Designing a minibinder against cytochrome oxidase complex assembly protein 1

Our target was cytochrome oxidase complex assembly protein 1 from Delphacidae.

Here is its sequence: MVQMMTLVKLTSICGFACVATMSSYQFYITKKAQERPYFKDAMEILRDHSAAKKLLGEPVQSGFVDALSGRSRGDESKVDLYVNVKGSKLKGELFINAISNEEGNWLLNRVELEMKDKAGGKVLIYDRNSTEDSSAHEILQ

And here is the starting binder: DPEIILKILKILSSILKSILKVVKEFKEKGEGLSEEEKKKLKEEEKIAKSLLKFLEKFEKKVKRNL

Backbone model:
């Protein structure tokens, strides 16, 4: 005879194990992403971006990659990453789009920063196609 | 460690399926269950089904990234 308390205990243990497994996977994906050249380039551009530094505050640090929502995707030619970033003043989410050329070299295509404050703006940090055309003050409205 | 993660997910799914089997057996036996016990059983079934659905989706994401 299986008792009701045993079912509750097993379900709770499984729930806890699910959370632990999710966290481990998220950590693994984040670590793997941080080793990529396009990730290092994107963070360098973000840390040198005067508007982003002013909004986030120095120092700017990367957090976990959002591996759980399905927004972060990649294949052999293209990658989209959503990365949590934190400064001394604010937190934000960094979008990184990179493309691979035929020789296997990765190039940054687009980098955007979205703030988590009430002003809630998106800032274009880098756009490969519009680098000279973009003013640093272009704001989505 | 994607292979280890996949192995853990399979074990968790197997455990959850066993929990749902026990819940089904209690529902078929019906006799002697109070209203509170029926509520708890329904709640446990809901939680176990939700976790199983989540694990199946998560497993697909892990396999896709391999």
């Amino acid at each position: 005879m299986v008792q009701m308390m045993t079912l509750v205990k097993l379900t709770s243990i499984c729930g806890f194990a699910c959370v632990a497994t999710m966290s481990s996977y998220q950590f693994y994906i984040t670590k793997k992403a941080q080793e990529r050249p396009y990730f290092k380039d994107a963070m360098e551009i973000l840390r040198d971006h005067s508007a982003a530094k002013k909004l986030l505050g120095e120092p700017v640090q990367s957090g976990f990659v959002d591996a759980l929502s399905g927004r972060s995707r990649g294949d052999e030619s293209k990658v989209d990453l959503y990365v949590n970033v934190k400064g001394s003043k604010l937190k934000g989410e960094l979008f990184i789009n990179a493309i691979s050329n035929e020789e296997g070299n990765w190039l940054l295509n687009r980098v955007e920063l979205e703030m988590k404050d009430k002003a809630g703006g998106k800032v274009l940090i880098y756009d490969r196609n519009s680098t000279e055309d973009s003013s640093a003050h272009e704001i989505l409205q | 460690d994607p292979e280890i993660i996949l192995k853990i997910l399979k074990i968790l799914s197997s455990i959850l399926k066993s929990i749902l089997k026990v819940v089904k057996e209690f529902k078929e036996k019906g006799e002697g269950l109070s209203e509170e016990e029926k509520k708890k059983l329904k709640e446990e079934e809901k939680i176990a089904k939700s976790l199983l659905k989540f694990l199946e989706k998560f497993e697909k994401k892990v396999k896709r990234n391999l």

Every structure and outcome you will hear about was predicted by computer, and none was tested experimentally.

We begin with Leu41Tyr, in the binder's second helix, where leucine rested against the target's Met4. The short version was no predicted change in binding, so the starting design remained our reference, the one to beat. Tyrosine still touched Met4, which suggested that the larger ring was tolerated but added little.

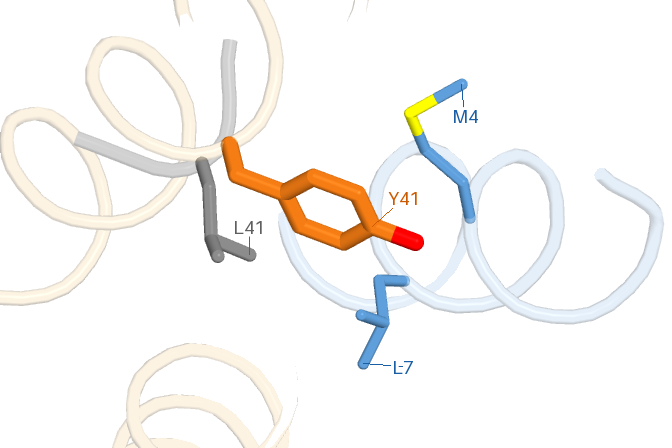
Leu41Tyr is shown with the old side chain in gray, the new one in orange, and target Met4 and Leu7 in blue. In every panel, a dashed line is a polar contact in that particular model; the text follows the consensus of the predictions, so the two can differ.

Glu44Phe/Leu51Tyr/Val62Ala also altered the second helix. Glu44 had touched target Val8 and hydrogen-bonded to Thr11, Leu51 had covered target Gly15 and Cys18, and Val62 had met target Tyr25. Probably, going by the prediction, this variant bound less tightly, and it was dropped. It could not be placed reliably on the target, so a lost hydrogen bond, crowding and reduced packing all remained guesses.

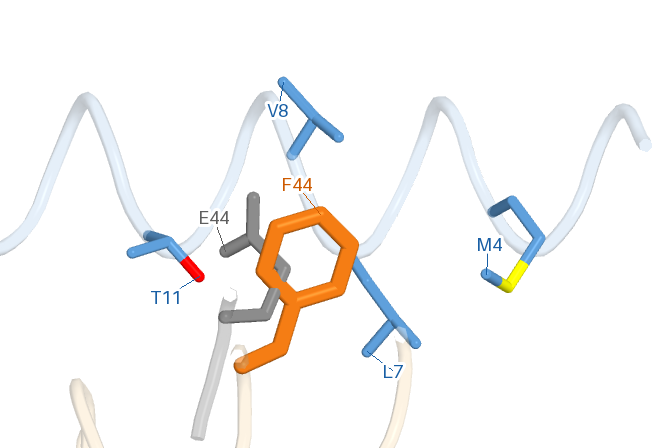
Glu44Phe appears with target Met4, Leu7, Val8 and Thr11.

Leu16Val shortened a first-helix side chain that lay against target Cys14. This variant's predicted affinity was similar to that of the reference, which stayed in place. Valine reached Cys14 too, so a smaller hydrophobic group apparently sufficed.

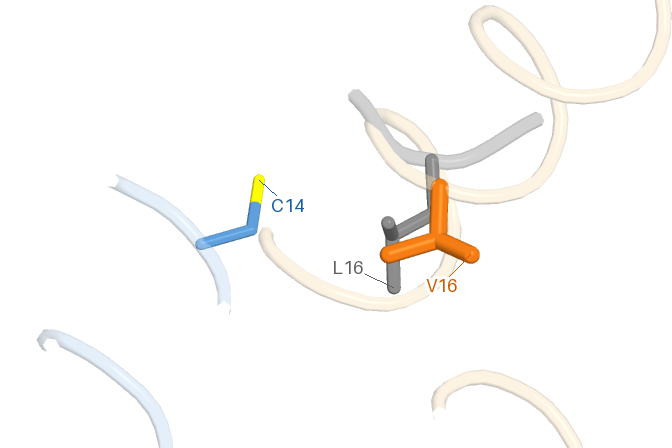
Leu16Val is drawn beside target Cys14.

One turn away, Leu12Ile changed a residue touching target Cys14, Ala17 and Cys18. Basically, it moved predicted binding nowhere, and leucine stayed. Isoleucine kept Cys14 and Ala17 but let go of Cys18, a contact that seemed dispensable on its own.

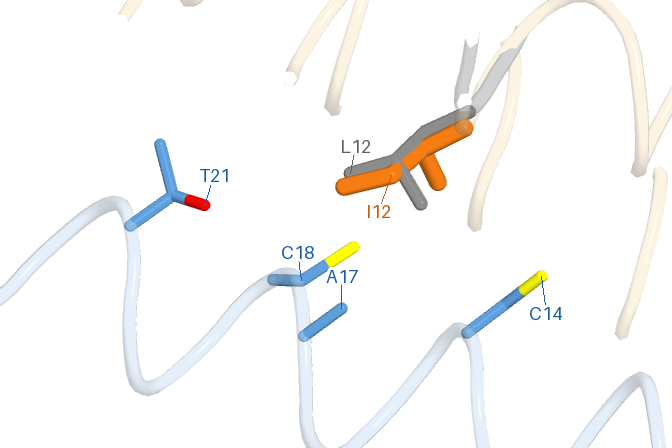
Leu12Ile appears with target Cys14, Ala17, Cys18 and Thr21.

Leu16Gln/Phe26Ile/Leu41Met replaced binder residues that met target Cys14, Leu7 and Met4, respectively. In short, binding was predicted to be worse, and the variant was set aside. No dependable bound arrangement emerged. Polar glutamine may have suited the site less than leucine or valine had, but its effect could not be separated from the other mutations.

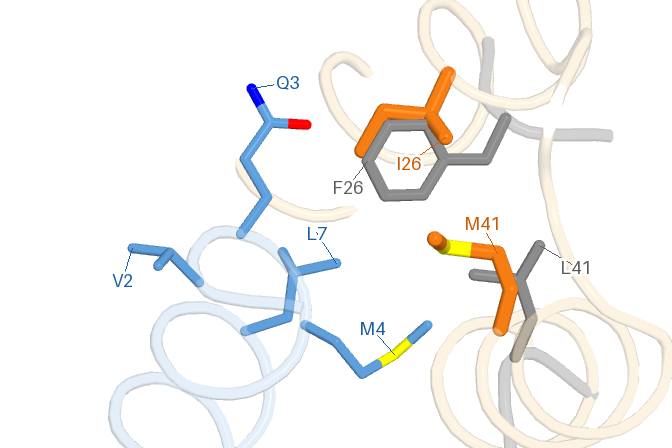
Leu41Met and Phe26Ile are shown with target Val2, Gln3, Met4 and Leu7.

Ile5Phe sat early in the first helix, where isoleucine leaned on target Tyr25. The prediction was that it probably left the binder holding more tightly, and it became the reference. Phenylalanine spread across target Ser24, Tyr25 and Tyr28, although binder Pro2 lost target Tyr28 and binder Leu9 lost target Thr21. A broad aromatic ring against the tyrosines plausibly outweighed those losses.

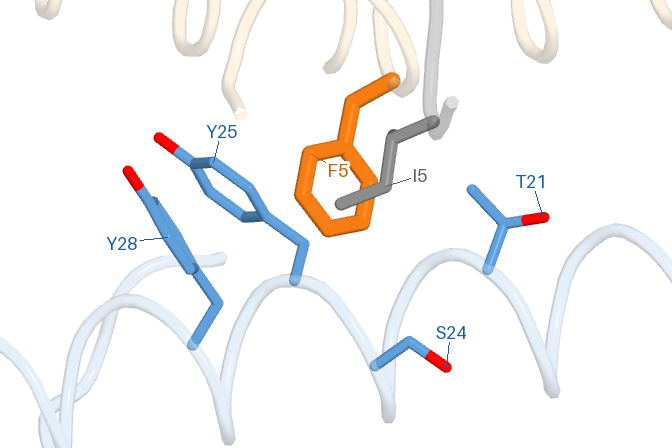
Ile5Phe is drawn with target Thr21, Ser24, Tyr25 and Tyr28.

Leu55Phe put the same ring in the second helix, where leucine touched target Cys18. This variant's computed affinity was lower than the reference's, so leucine stayed. The ring reached target Cys14 as well as Cys18, but binder Ile8 lost target Thr21 and binder Leu12 lost Cys18. My reading is that the extra bulk disturbed the fit of the first helix.

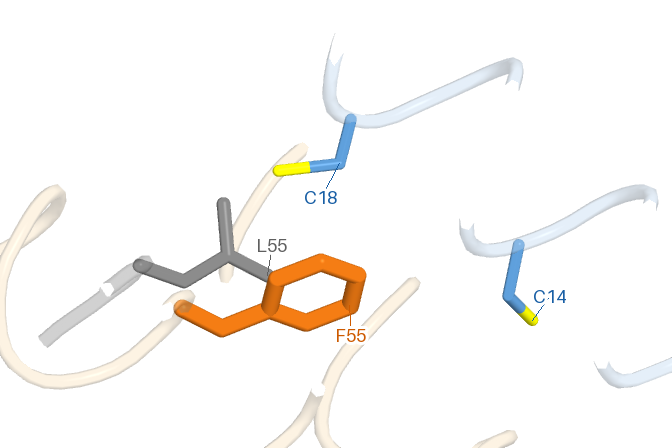
Leu55Phe appears beside target Cys14 and Cys18.

Glu44Asp trimmed a carbon from the binder's acidic side chain that touched target Val8 and hydrogen-bonded to Thr11. Basically, it pushed predicted binding upward, and it joined Phe5 in the reference. Aspartate kept both interactions and also packed against Thr11, while binder Ile19 gained target Leu7. The shorter chain may have allowed a closer fit without sacrificing the hydrogen bond.

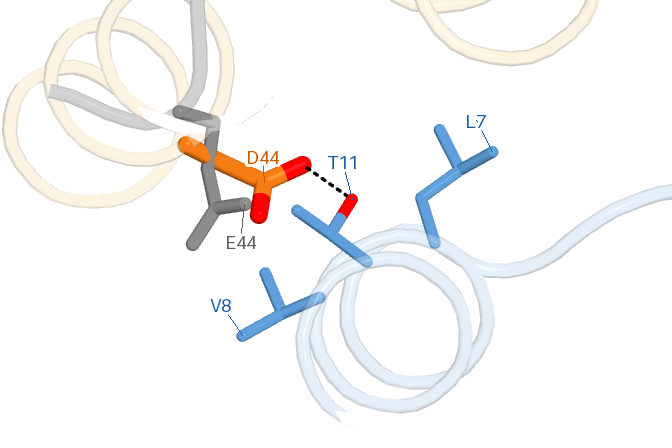
Glu44Asp is shown with target Leu7, Val8 and Thr11.

Phe26Met, late in the first helix, replaced a ring resting on target Leu7. The short version was that no change in binding was expected, and the mutation was not kept. Methionine met target Met4 instead, and binder Asn65 lost its hydrogen bond to target Tyr25. This position seemed to accept either hydrophobic shape.

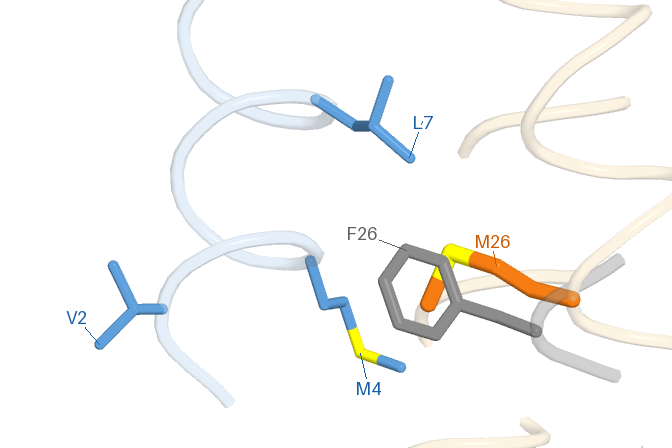
Phe26Met appears with target Val2, Met4 and Leu7.

Leu33Met lay in the binder's connecting loop, where leucine only grazed target Met4. As modelled, the binder probably held just as tightly, and the reference stood. Methionine made fuller contact with Met4, but packing at this edge apparently counted for little.

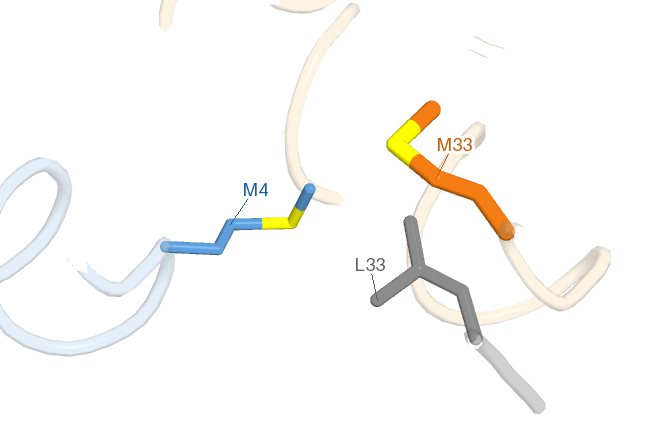
Leu33Met is drawn beside target Met4.

Phe58Ile changed a second-helix residue nestled among target Thr21, Met22, Tyr25 and Leu68. The variant's predicted affinity was far lower than the reference's, and it was discarded. With no trustworthy complex, there were no new contacts to inspect. Most likely, the smaller, branched isoleucine could not span the gap between the target's helix and loop as the ring had.

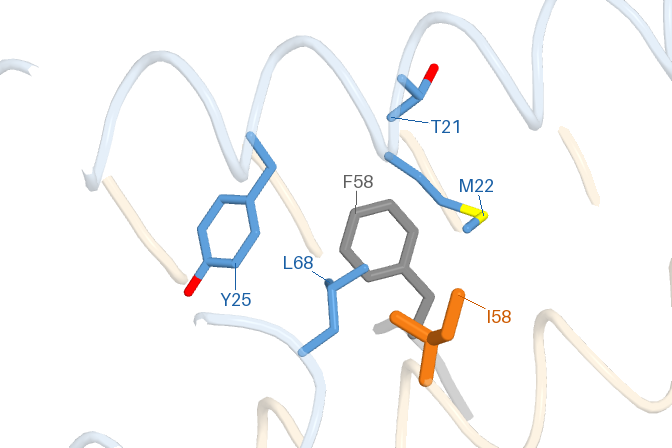
Phe58Ile is shown with target Thr21, Met22, Tyr25 and Leu68.

Val22Glu/Ala48Asn/Lys61Ile involved both binder helices. Val22 had touched target Leu7, Ala48 had brushed target Thr11, and Lys61 had lain along target Leu68 and Ser69, hydrogen-bonding to the Leu68 backbone. Basically, the combination raised predicted binding, and it became the reference.

Glu22 still touched target Leu7, presumably through its hydrocarbon portion, and Asn48 hydrogen-bonded to target Thr11. Ile61 gave up lysine's hydrogen bond and settled on target Ser69 and Gly70, while binder Arg64 gained a hydrogen bond to the Gly70 backbone. Binder Pro2 also returned to target Tyr28. The added polar partner for Thr11 or the new fit against the loop could have helped, but none of the mutations was tried alone.

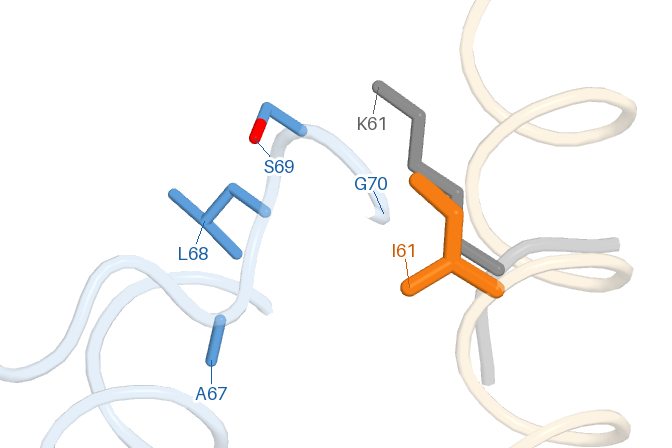
Lys61Ile appears with target Ala67, Leu68, Ser69 and Gly70.

Pro2Glu replaced that proline, which sat against target Tyr28 at the start of the first helix. In short, the prediction was no change in binding, and the reference kept proline. Glutamate also lay against Tyr28, apparently an even exchange.

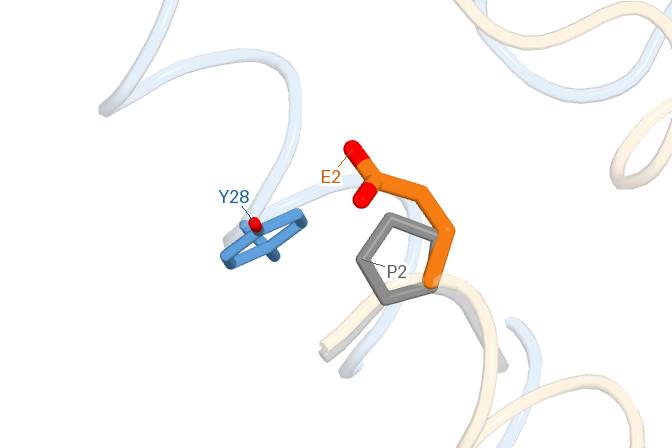
Pro2Glu is drawn beside target Tyr28.

Asp1Ser/Pro2Glu/Phe54Met combined that mutation with two others. Binder Asp1 had skimmed target Tyr28, Pro2 had rested on it, and Phe54, in the second helix, had touched target Met22. Probably, by the prediction, this variant bound more tightly, and it took over as the reference.

Ser1 still only skimmed Tyr28, while Glu2 kept its packing and formed a salt bridge with target Lys32. Met54 reached target Cys18 as well as Met22. Since Pro2Glu alone had produced neither the bridge nor a gain, the improvement seemed to need at least one companion. Removing the neighbouring negative charge may have helped glutamate pair with lysine, or flexible methionine may have fitted better.

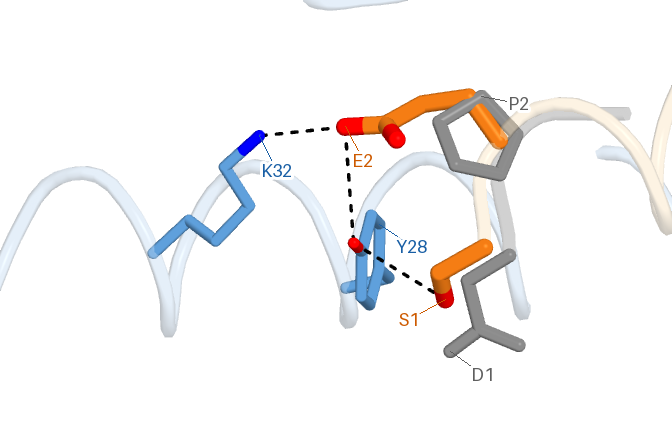
Pro2Glu and Asp1Ser are shown with target Tyr28 and Lys32.

Ser18Glu changed a first-helix residue with no consistent target contact. The variant's expected affinity was similar to the reference's, and serine stayed. Glutamate found no lasting partner either, which probably explained the result.

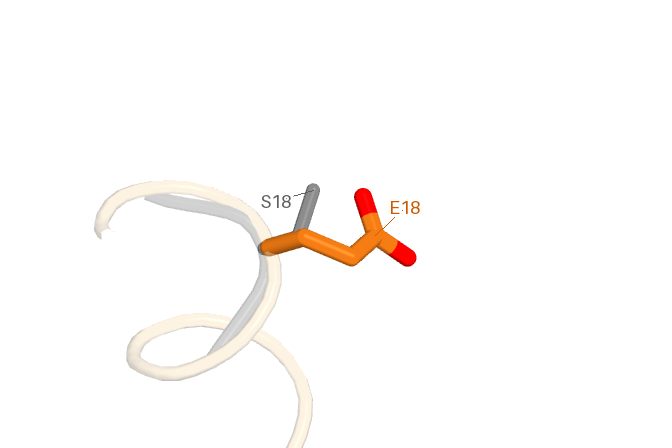
Ser18Glu appears with no target residue close enough to draw.

Ile47Thr put a smaller, more polar side chain in the second helix, where isoleucine met target Thr11. Basically, predicted binding did not move, and isoleucine stayed. Threonine preserved the contact, perhaps because it has a similar branched shape.

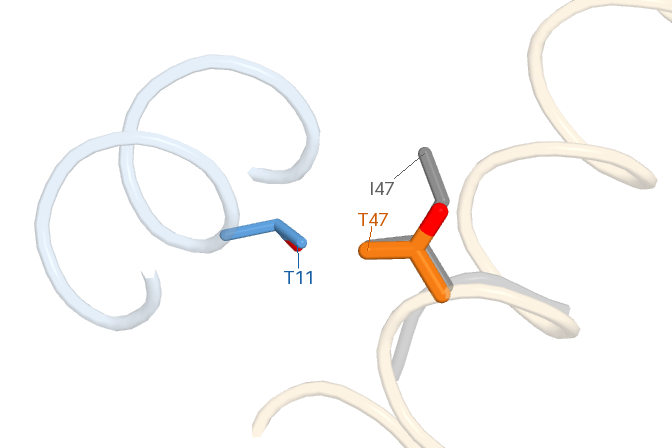
Ile47Thr is drawn beside target Thr11.

The best design overall therefore carried Asp1Ser/Pro2Glu/Ile5Phe/Val22Glu/Glu44Asp/Ala48Asn/Phe54Met/Lys61Ile. It was predicted to bind far better than the starting design, with a confidently modelled interface.

Here is its sequence: SEEIFLKILKILSSILKSILKEVKEFKEKGEGLSEEEKKKLKEDEKINKSLLKMLEKFEKIVKRNL

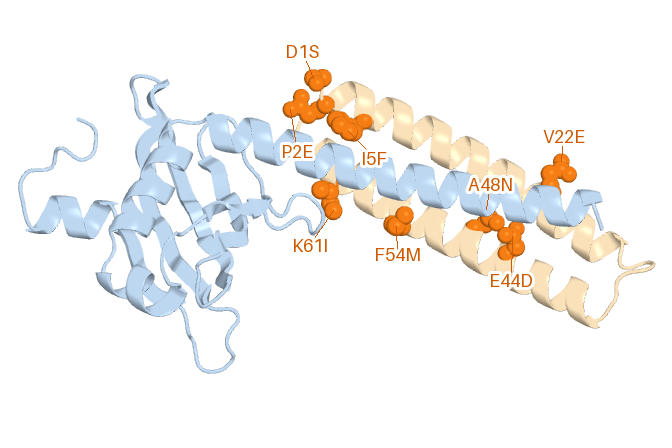
The whole final complex shows the target in pale blue and the binder in pale orange, with side chains that differ from the start as orange spheres.

So what did this target want from a binder? The predictions favored aromatic rings at binder positions 5 and 58, around target Tyr25, with isoleucine poorer at both. Near target Thr11, they favored short hydrogen-bonding side chains: Asp44, supported on its own, and Asn48, supported only in combination. Binder Glu2 by target Lys32, Met54 by target Cys18 and Met22, and Ile61 against the target's loop likewise came with gains only in groups.

Along target Cys14 and Cys18, the predictions favored moderately sized aliphatic residues at binder positions 12, 16 and 55, while the single swaps at 18, 26, 33, 41 and 47 made little difference. They argued against a bulky ring at 55 and, less certainly, against rings at 44 and 51 or a polar residue at 16, which were tried only alongside other mutations. Above all, they favored keeping the binder's Phe58.